The target is an FHA domain-containing protein from Clostridium sp., and the sequence shown may be a single domain of it.

Target sequence: MVRLEPVEAGGTVIQISYIPFTLGKHPGLSDACIDRPTVSRLHARIDQKEGIYILTDLNSTNGTSVNGYPLQANETVSLGNGDSIYLADVGYKFWEHR

Starting minibinder sequence: MKKKIKKALENLRARVPADSPMRPRIETALAYLEKGELSDEELKSLIEFAARHVPGSEELLKEIEQ

Predicted complex (target, then binder):
């Protein structure tokens, strides 16, 4: 299953059950609601292009990073198994297949 | 613009299985579309979701990216 596992103890696993999948704290238009003060309403989006998962920063206030690389506004990068994704200070590991 | 997005989402709703995890997300999207003024980012999010799943909806993206 494609999922985001939280880095913080006690956090909630996010299942990526369809695409495009928006991460943020918007109560209706985020596909997973991450209710943290640093996270934008529509913060980042996971999608798939040619069988490869991709992540796009949606011009977030506090930024998105993947494996320590800070994305520019509206920048898209590829995701691989085990990648670390941070929405502002909120961290996840990206997993696919298992 | 809203009418086109609404039709696209209603068509998607008719095509997905009743137990699809997308079904409640589509219903929420339709509810937000009807609540009144949407920010540009909210509208773009709705269009991108619909365009990903409904053939012929891709033209909506061009209308907001002027």
């Amino acid at each position: 299953m494609v999922r985001l596992e939280p880095v913080e103890a006690g956090g909630t696993v996010i299942q990526i059950s369809y695409i495009p999948f928006t991460l943020g704290k918007h109560p209706g238009l985020s596909d997973a609601c991450i209710d943290r003060p640093t996270v934008s309403r529509l913060h980042a989006r996971i999608d798939q292009k040619e069988g490869i998962y991709i992540l796009t920063d949606l011009n977030s206030t506090n930024g998105t990073s993947v494996n320590g690389y800070p994305l520019q506004a509206n920048e898209t990068v590829s995701l691989g198994n085990g990648d670390s994704i941070y929405l502002a200070d909120v961290g996840y590991k990206f997993w696919e297949h298992r | 613009m809203k009418k086109k997005i609404k039709k696209a989402l209603e068509n998607l709703r008719a095509r997905v299985p009743a137990d699809s995890p997308m079904r409640p997300r589509i219903e929420t999207a339709l509810a937000y579309l009807e609540k009144g003024e949407l920010s540009d980012e909210e509208l773009k999010s709705l269009i991108e979701f619909a365009a990903r799943h409904v053939p012929g909806s891709e033209e909506l993206l061009k209308e907001i990216e002027q």

All structures and effects on binding described here are plausible estimates from structure prediction, and none has been measured.

The first mutant carries E48Q, and its modelled interaction is much weaker than that of the starting design. E48 lies in the binder's third helix, where it forms a salt bridge with R45 on a strand of the target. Glutamine has nearly the same size and shape as glutamate but no charge, and with it the binder cannot be placed on the target with confidence. Such a large effect from so small a substitution suggests that the negative charge is what counts opposite this arginine. The starting design remains the running best.

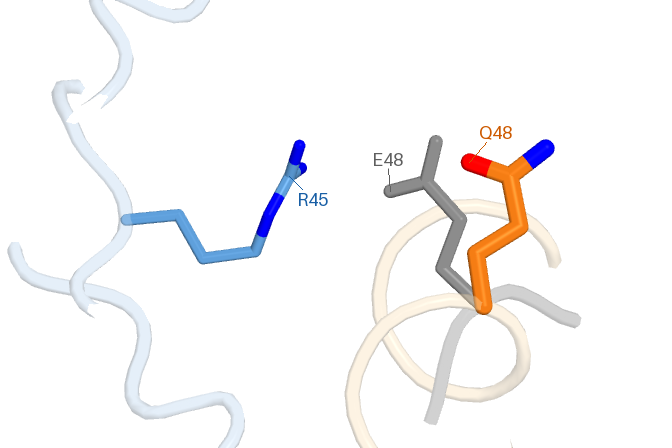
E48Q near target R45, with the mutant laid onto the earlier design's pose, the old side chain in gray, the new one in orange and target residues in blue. Here and below, any dashes link polar atoms that lie close in one sampled model; the text goes by what most predictions agree on, which may be fewer bonds.

R25K underperforms the running best in silico. From the second helix, binder R25 packs against target Y18, L29 and D31, donates a hydrogen bond to the backbone of L29 and forms a salt bridge with D31. Lysine keeps the positive charge, yet the mutant has no reliable predicted pose. Arginine's broad, flat guanidinium group can engage several partners at once, which the single amino group of lysine probably cannot do here. The change is dropped.

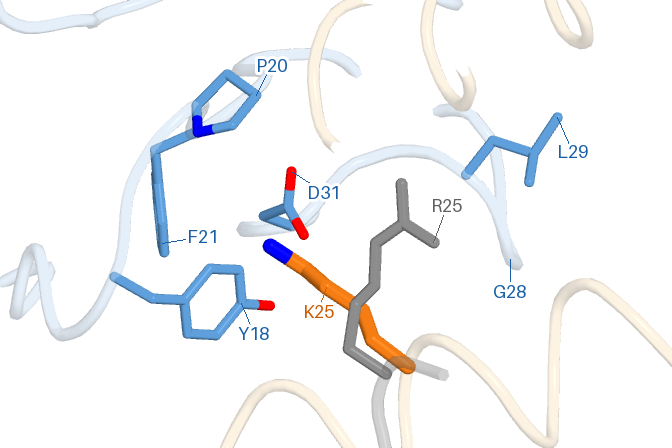
R25K overlaid on the earlier design's pose, with target Y18, P20, F21, G28, L29 and D31.

With R15I+P24A+L38D, the modelled interaction gets much weaker and the binder's placement becomes uncertain. R15 is in the binder's first helix, P24 in its second and L38 in the loop leading to the third. None of them makes a consistent contact with the target beforehand, so lost contacts do not explain the result. The changes may disturb the binder's own fold, or the new aspartate may be poorly tolerated near the interface, but their effects cannot be separated. All three are discarded.

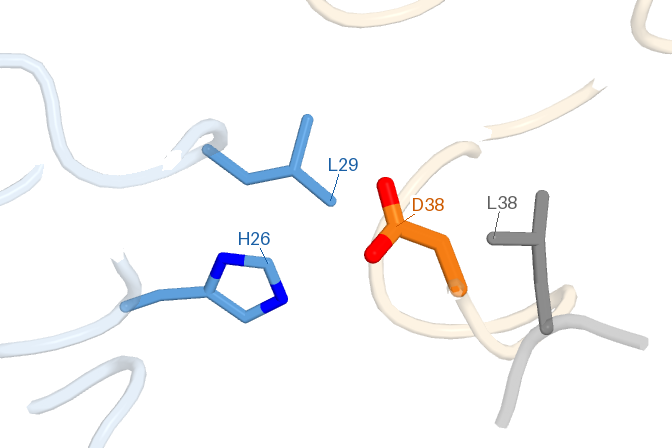
L38D overlaid on the earlier design's pose, with target H26 and L29.

The L46A mutant underperforms by a wide margin in silico. Binder L46, in the third helix, packs against L29, a hydrophobic residue on a target loop. After the change to alanine, no dependable pose is found. A methyl group is presumably too small to cover the target leucine, and it may also leave a gap between the binder's helices. L46 is retained.

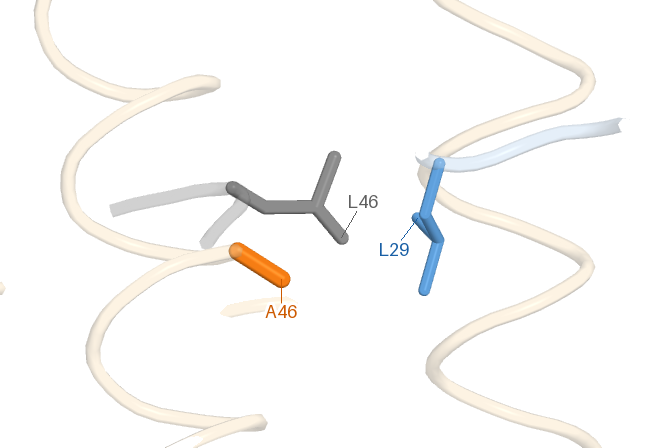
L46A beside target L29.

P21Y makes the modelled interaction weaker. P21 sits in the loop just before the binder's second helix and rests against target S17 and Y18. Tyrosine offers more surface for packing in principle, but the prediction no longer settles on a trustworthy arrangement. Proline restricts the backbone and takes up little room, so the loop may need its rigidity, its compactness or both. The running best is still the starting design.

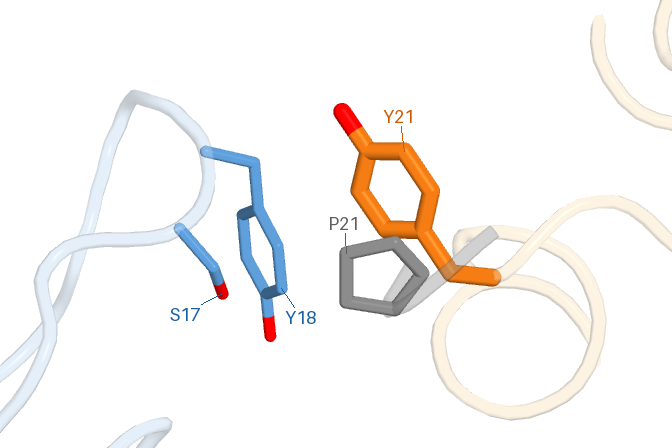
P21Y beside target S17 and Y18.

A29K outperforms the running best in silico. The alanine, in the binder's second helix, only grazes target L29. The longer lysine packs against that leucine, hydrogen bonds to its backbone and forms a salt bridge with target D31. Meanwhile binder R25 gives up its hydrogen bond to the L29 backbone and its packing against L29 and D31, so the lysine partly takes over from a neighbor. The net gain probably comes from a side chain that suits both features of this loop, with a hydrocarbon stem for the leucine and a positive tip for the aspartate. A29K is carried forward.

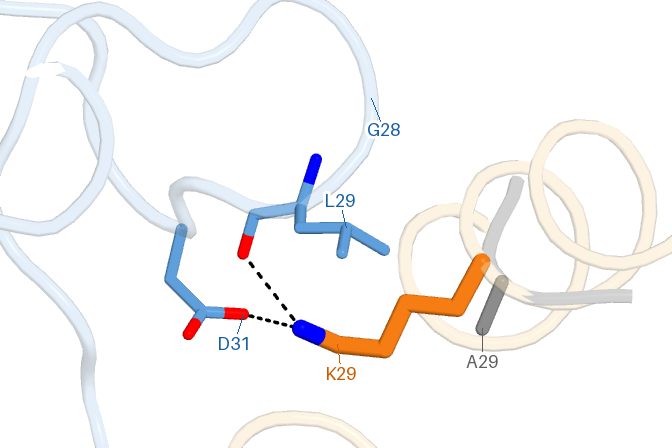
A29K with target G28, L29 and D31.

Introducing S45Y leaves the modelled interaction far weaker than in the new running best. Binder S45, in the third helix, lies at the edge of contact with target T22, L29 and L42. The tyrosine mutant cannot be positioned reliably. Light contact with several residues need not mean that there is a cavity to fill, and the likely reading is that an aromatic ring does not fit between the two surfaces. Serine stays.

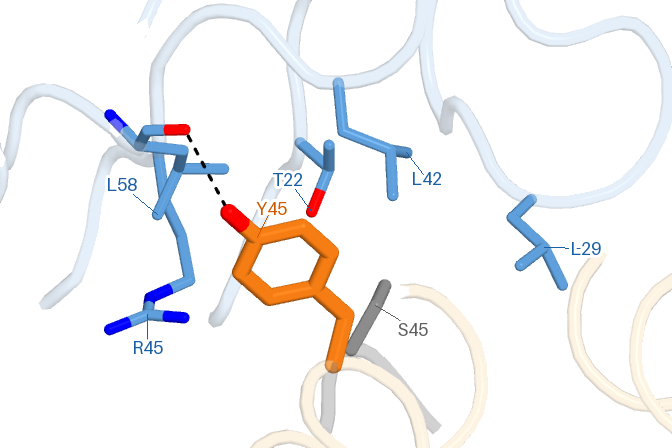
S45Y with target T22, L29, L42, R45 and L58.

H53R performs about as well as the running best in silico. Binder H53, near the end of the third helix, hydrogen bonds to the backbone of target I19, and arginine makes the same bond. Nearby, binder F49 loses its packing against target P20. Either side chain appears able to serve as the hydrogen bond donor, with no clear advantage to arginine in this sequence. The change is not adopted.

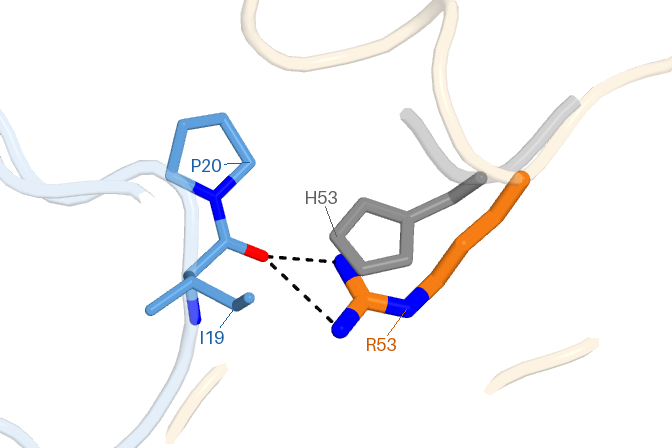
H53R with target I19 and P20.

S39T leaves the modelled interaction essentially unchanged. The position is in the loop between the binder's second and third helices, and neither serine nor threonine touches the target consistently. A neutral result is reasonable for an exchange of small hydroxyl-bearing residues away from the contact surface. The running best keeps S39.

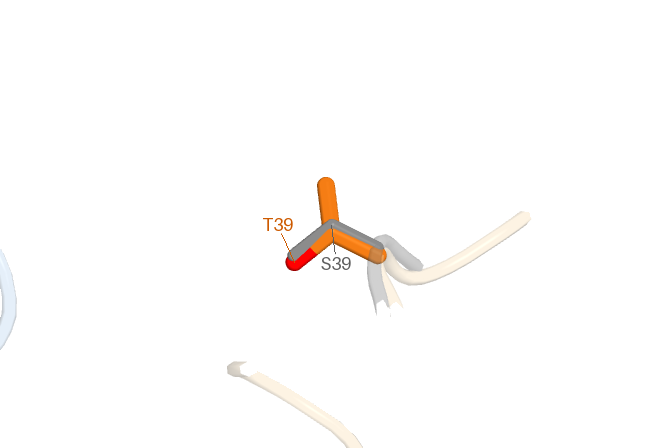
S39T, with no target residue close enough to be drawn.

The modelled interaction gets stronger with E41K+R52K+E65R. Early in the binder's third helix, E41 only brushes target L42, whereas K41 packs against both L42 and L58 and hydrogen bonds to their backbones. Lysine suits such a site because its amino group can donate to backbone carbonyls, which a charged glutamate cannot. Further along the helix, K52 reproduces the contacts of R52: packing against target I19 and P20, a salt bridge with D47 and a hydrogen bond to the backbone of Q48. Position 65, in the binder's tail, has no lasting contact before or after. The new contacts of K41 offer a possible explanation, but the gain belongs to the set, since no change is tested alone. All three enter the running best.

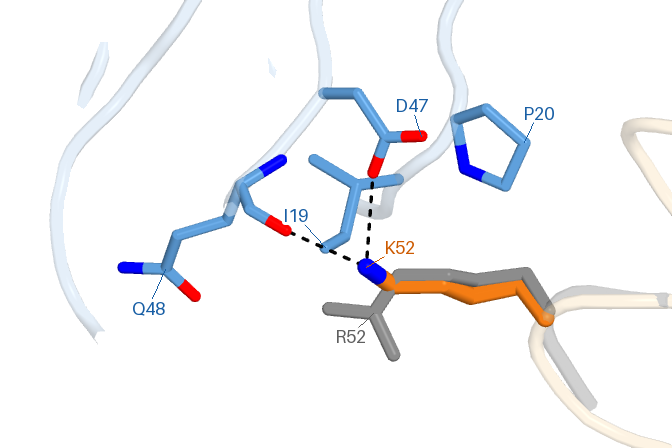
R52K with target I19, P20, D47 and Q48.

E48S underperforms this running best in silico. Here binder E48 packs against target R45, although the pair no longer registers as a salt bridge. The shorter serine makes only glancing contact with R45 and P20. Both serine and glutamine remove the negative charge and both do worse, consistent with a preference for an acidic side chain long enough to approach the arginine. The two are tested in different sequences, so the milder loss with serine does not establish it as the better substitute. E48 is kept.

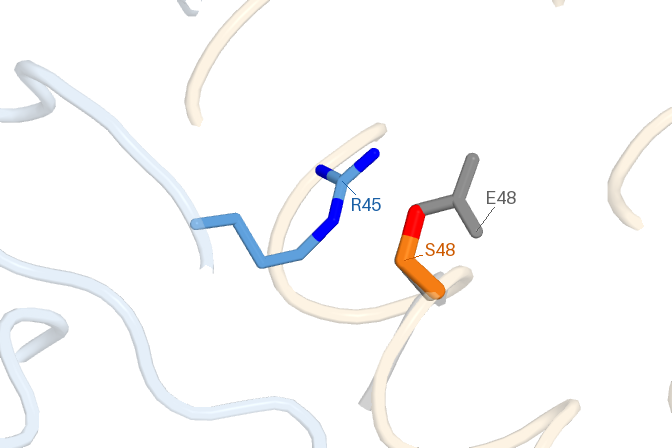
E48S beside target R45.

With Y32H, the modelled interaction becomes much weaker. Y32, in the binder's second helix, lies against target H26, G28 and L29, and in the running best it also hydrogen bonds to target R41. The histidine mutant yields no convincing pose. Although histidine is aromatic too, its smaller and more polar ring probably covers the loop less well and lacks the reach of the tyrosine hydroxyl. The change is rejected.

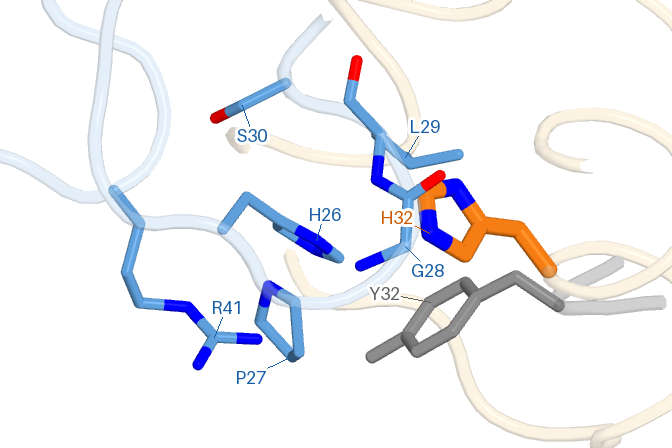
Y32H overlaid on the earlier design's pose, with target H26, P27, G28, L29, S30 and R41.

In silico, T28M is about level with the running best. Threonine and methionine at this position in the binder's second helix both pack against target G28. Elsewhere, binder R25 regains its packing against target D31, and binder E42 comes to rest on target L42, without a clear overall benefit. The position seems to tolerate a longer side chain but gains little from it, and T28 stays.

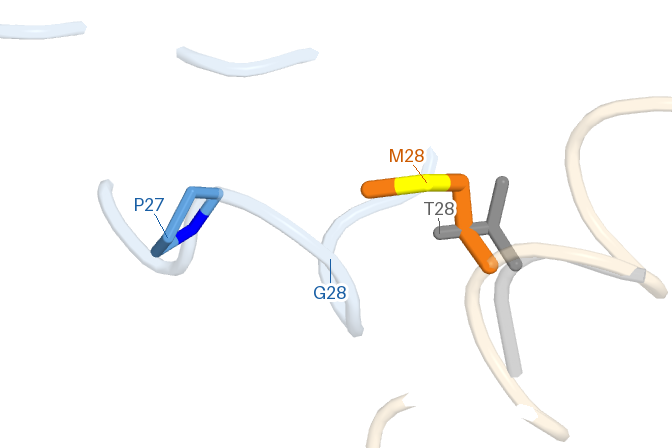
T28M with target P27 and G28.

The triple mutant Y32L+K41Q+F49E greatly underperforms in silico. It alters three parts of the interface: binder Y32 on the target loop around L29, K41 against target L42 and L58, and F49, in the third helix, against target Y18 and P20. The predicted placement is too uncertain for new contacts to be read. Leucine lacks the ring and hydroxyl of tyrosine, glutamine lacks the charge of lysine, and glutamate puts a charge where phenylalanine meets a largely nonpolar patch. Any of these could contribute, and Y32H has already shown position 32 to be sensitive, but the loss cannot be assigned to one change. None is kept.

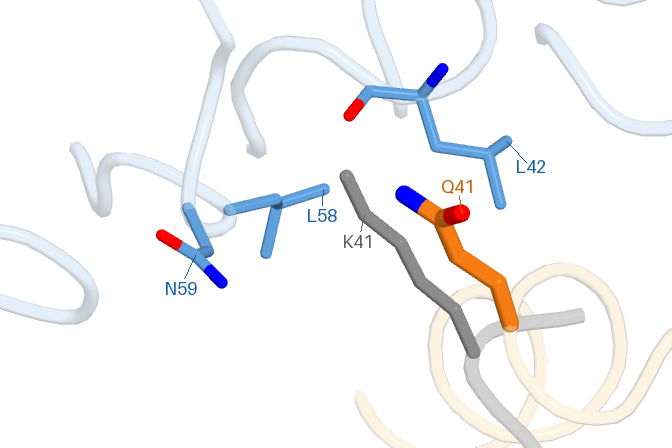
K41Q overlaid on the earlier design's pose, with target L42, L58 and N59.

L46D makes the modelled interaction far weaker. Binder L46 still packs against target L29 in the running best, and replacing it with aspartate leaves the complex without a well-defined pose. Burying a carboxylate against a leucine is generally costly. Taken with L46A, the result suggests that this position needs hydrophobic bulk, which neither replacement supplies. Leucine is again retained.

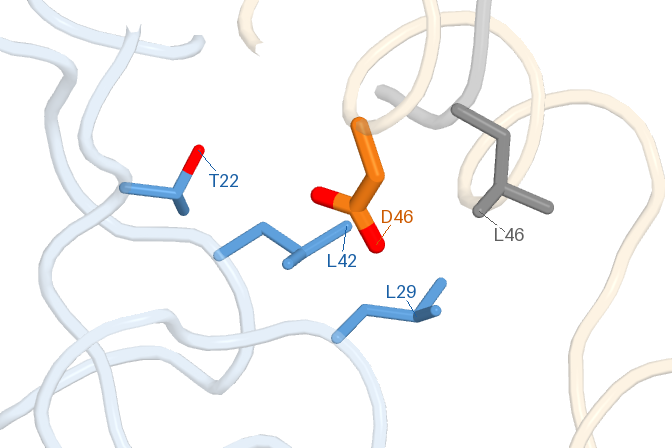
L46D overlaid on the earlier design's pose, with target T22, L29 and L42.

H53R, now made in the running best that includes E41K+R52K+E65R, outperforms it by a wide margin in silico. As before, arginine preserves the hydrogen bond to the backbone of target I19, and binder F49 loses contact with target P20. This time binder P21 also gains packing against target Y18, and binder R25 against target D31. These modest differences do not fully explain so large a gain. The earlier neutral result suggests that the effect depends on the surrounding sequence, perhaps on having lysine at the adjacent position 52, although that pairing is not isolated and variability in the prediction may contribute. H53R is carried forward.

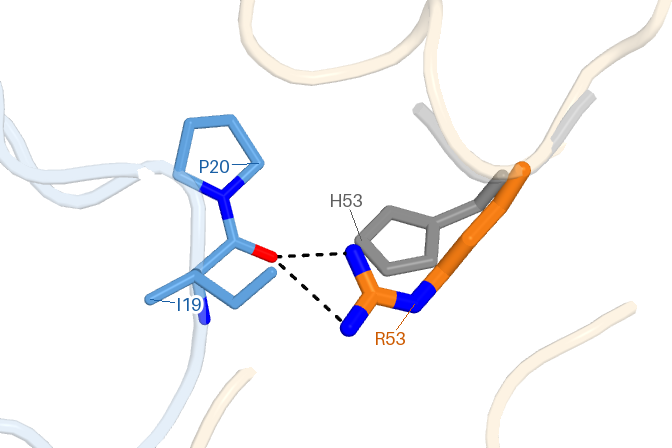
H53R with target I19 and P20.

The best design overall is the starting sequence with A29K+E41K+R52K+H53R+E65R. Its interface is predicted with confidence, and its modelled interaction is much stronger than that of the starting design.

Final sequence: MKKKIKKALENLRARVPADSPMRPRIETKLAYLEKGELSDKELKSLIEFAAKRVPGSEELLKEIRQ

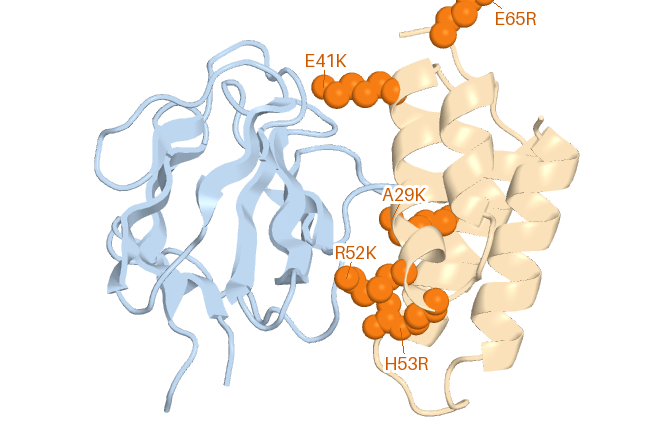
The whole final complex, with the target in pale blue, the binder in pale orange and the side chains that differ from the start as orange spheres.

Against this target, the predictions favor a binder whose second and third helices surround the loop running from target H26 to D31. Target L29 is best covered by a leucine at binder position 46 and a tyrosine at 32, while arginine at 25 and lysine at 29 engage D31 and the neighboring backbone. Binder P21, M22 and F49 provide packing around target Y18, though of these only the proline is tested alone.

Along the third helix, the favored side chains are glutamate at 48 facing target R45, a basic residue at 52 facing target D47, and arginine at 53 for the backbone of target I19, the last being an advantage only in the later sequence. Lysine at 41 reaches the backbones of target L42 and L58, but its benefit is seen only alongside other changes. Binder positions 28 and 39 tolerate the substitutions tried. The predictions argue against shrinking or charging L46, neutralizing E48, placing a bulky ring at 21 or 45, and assuming that a similar residue can stand in for R25 or Y32.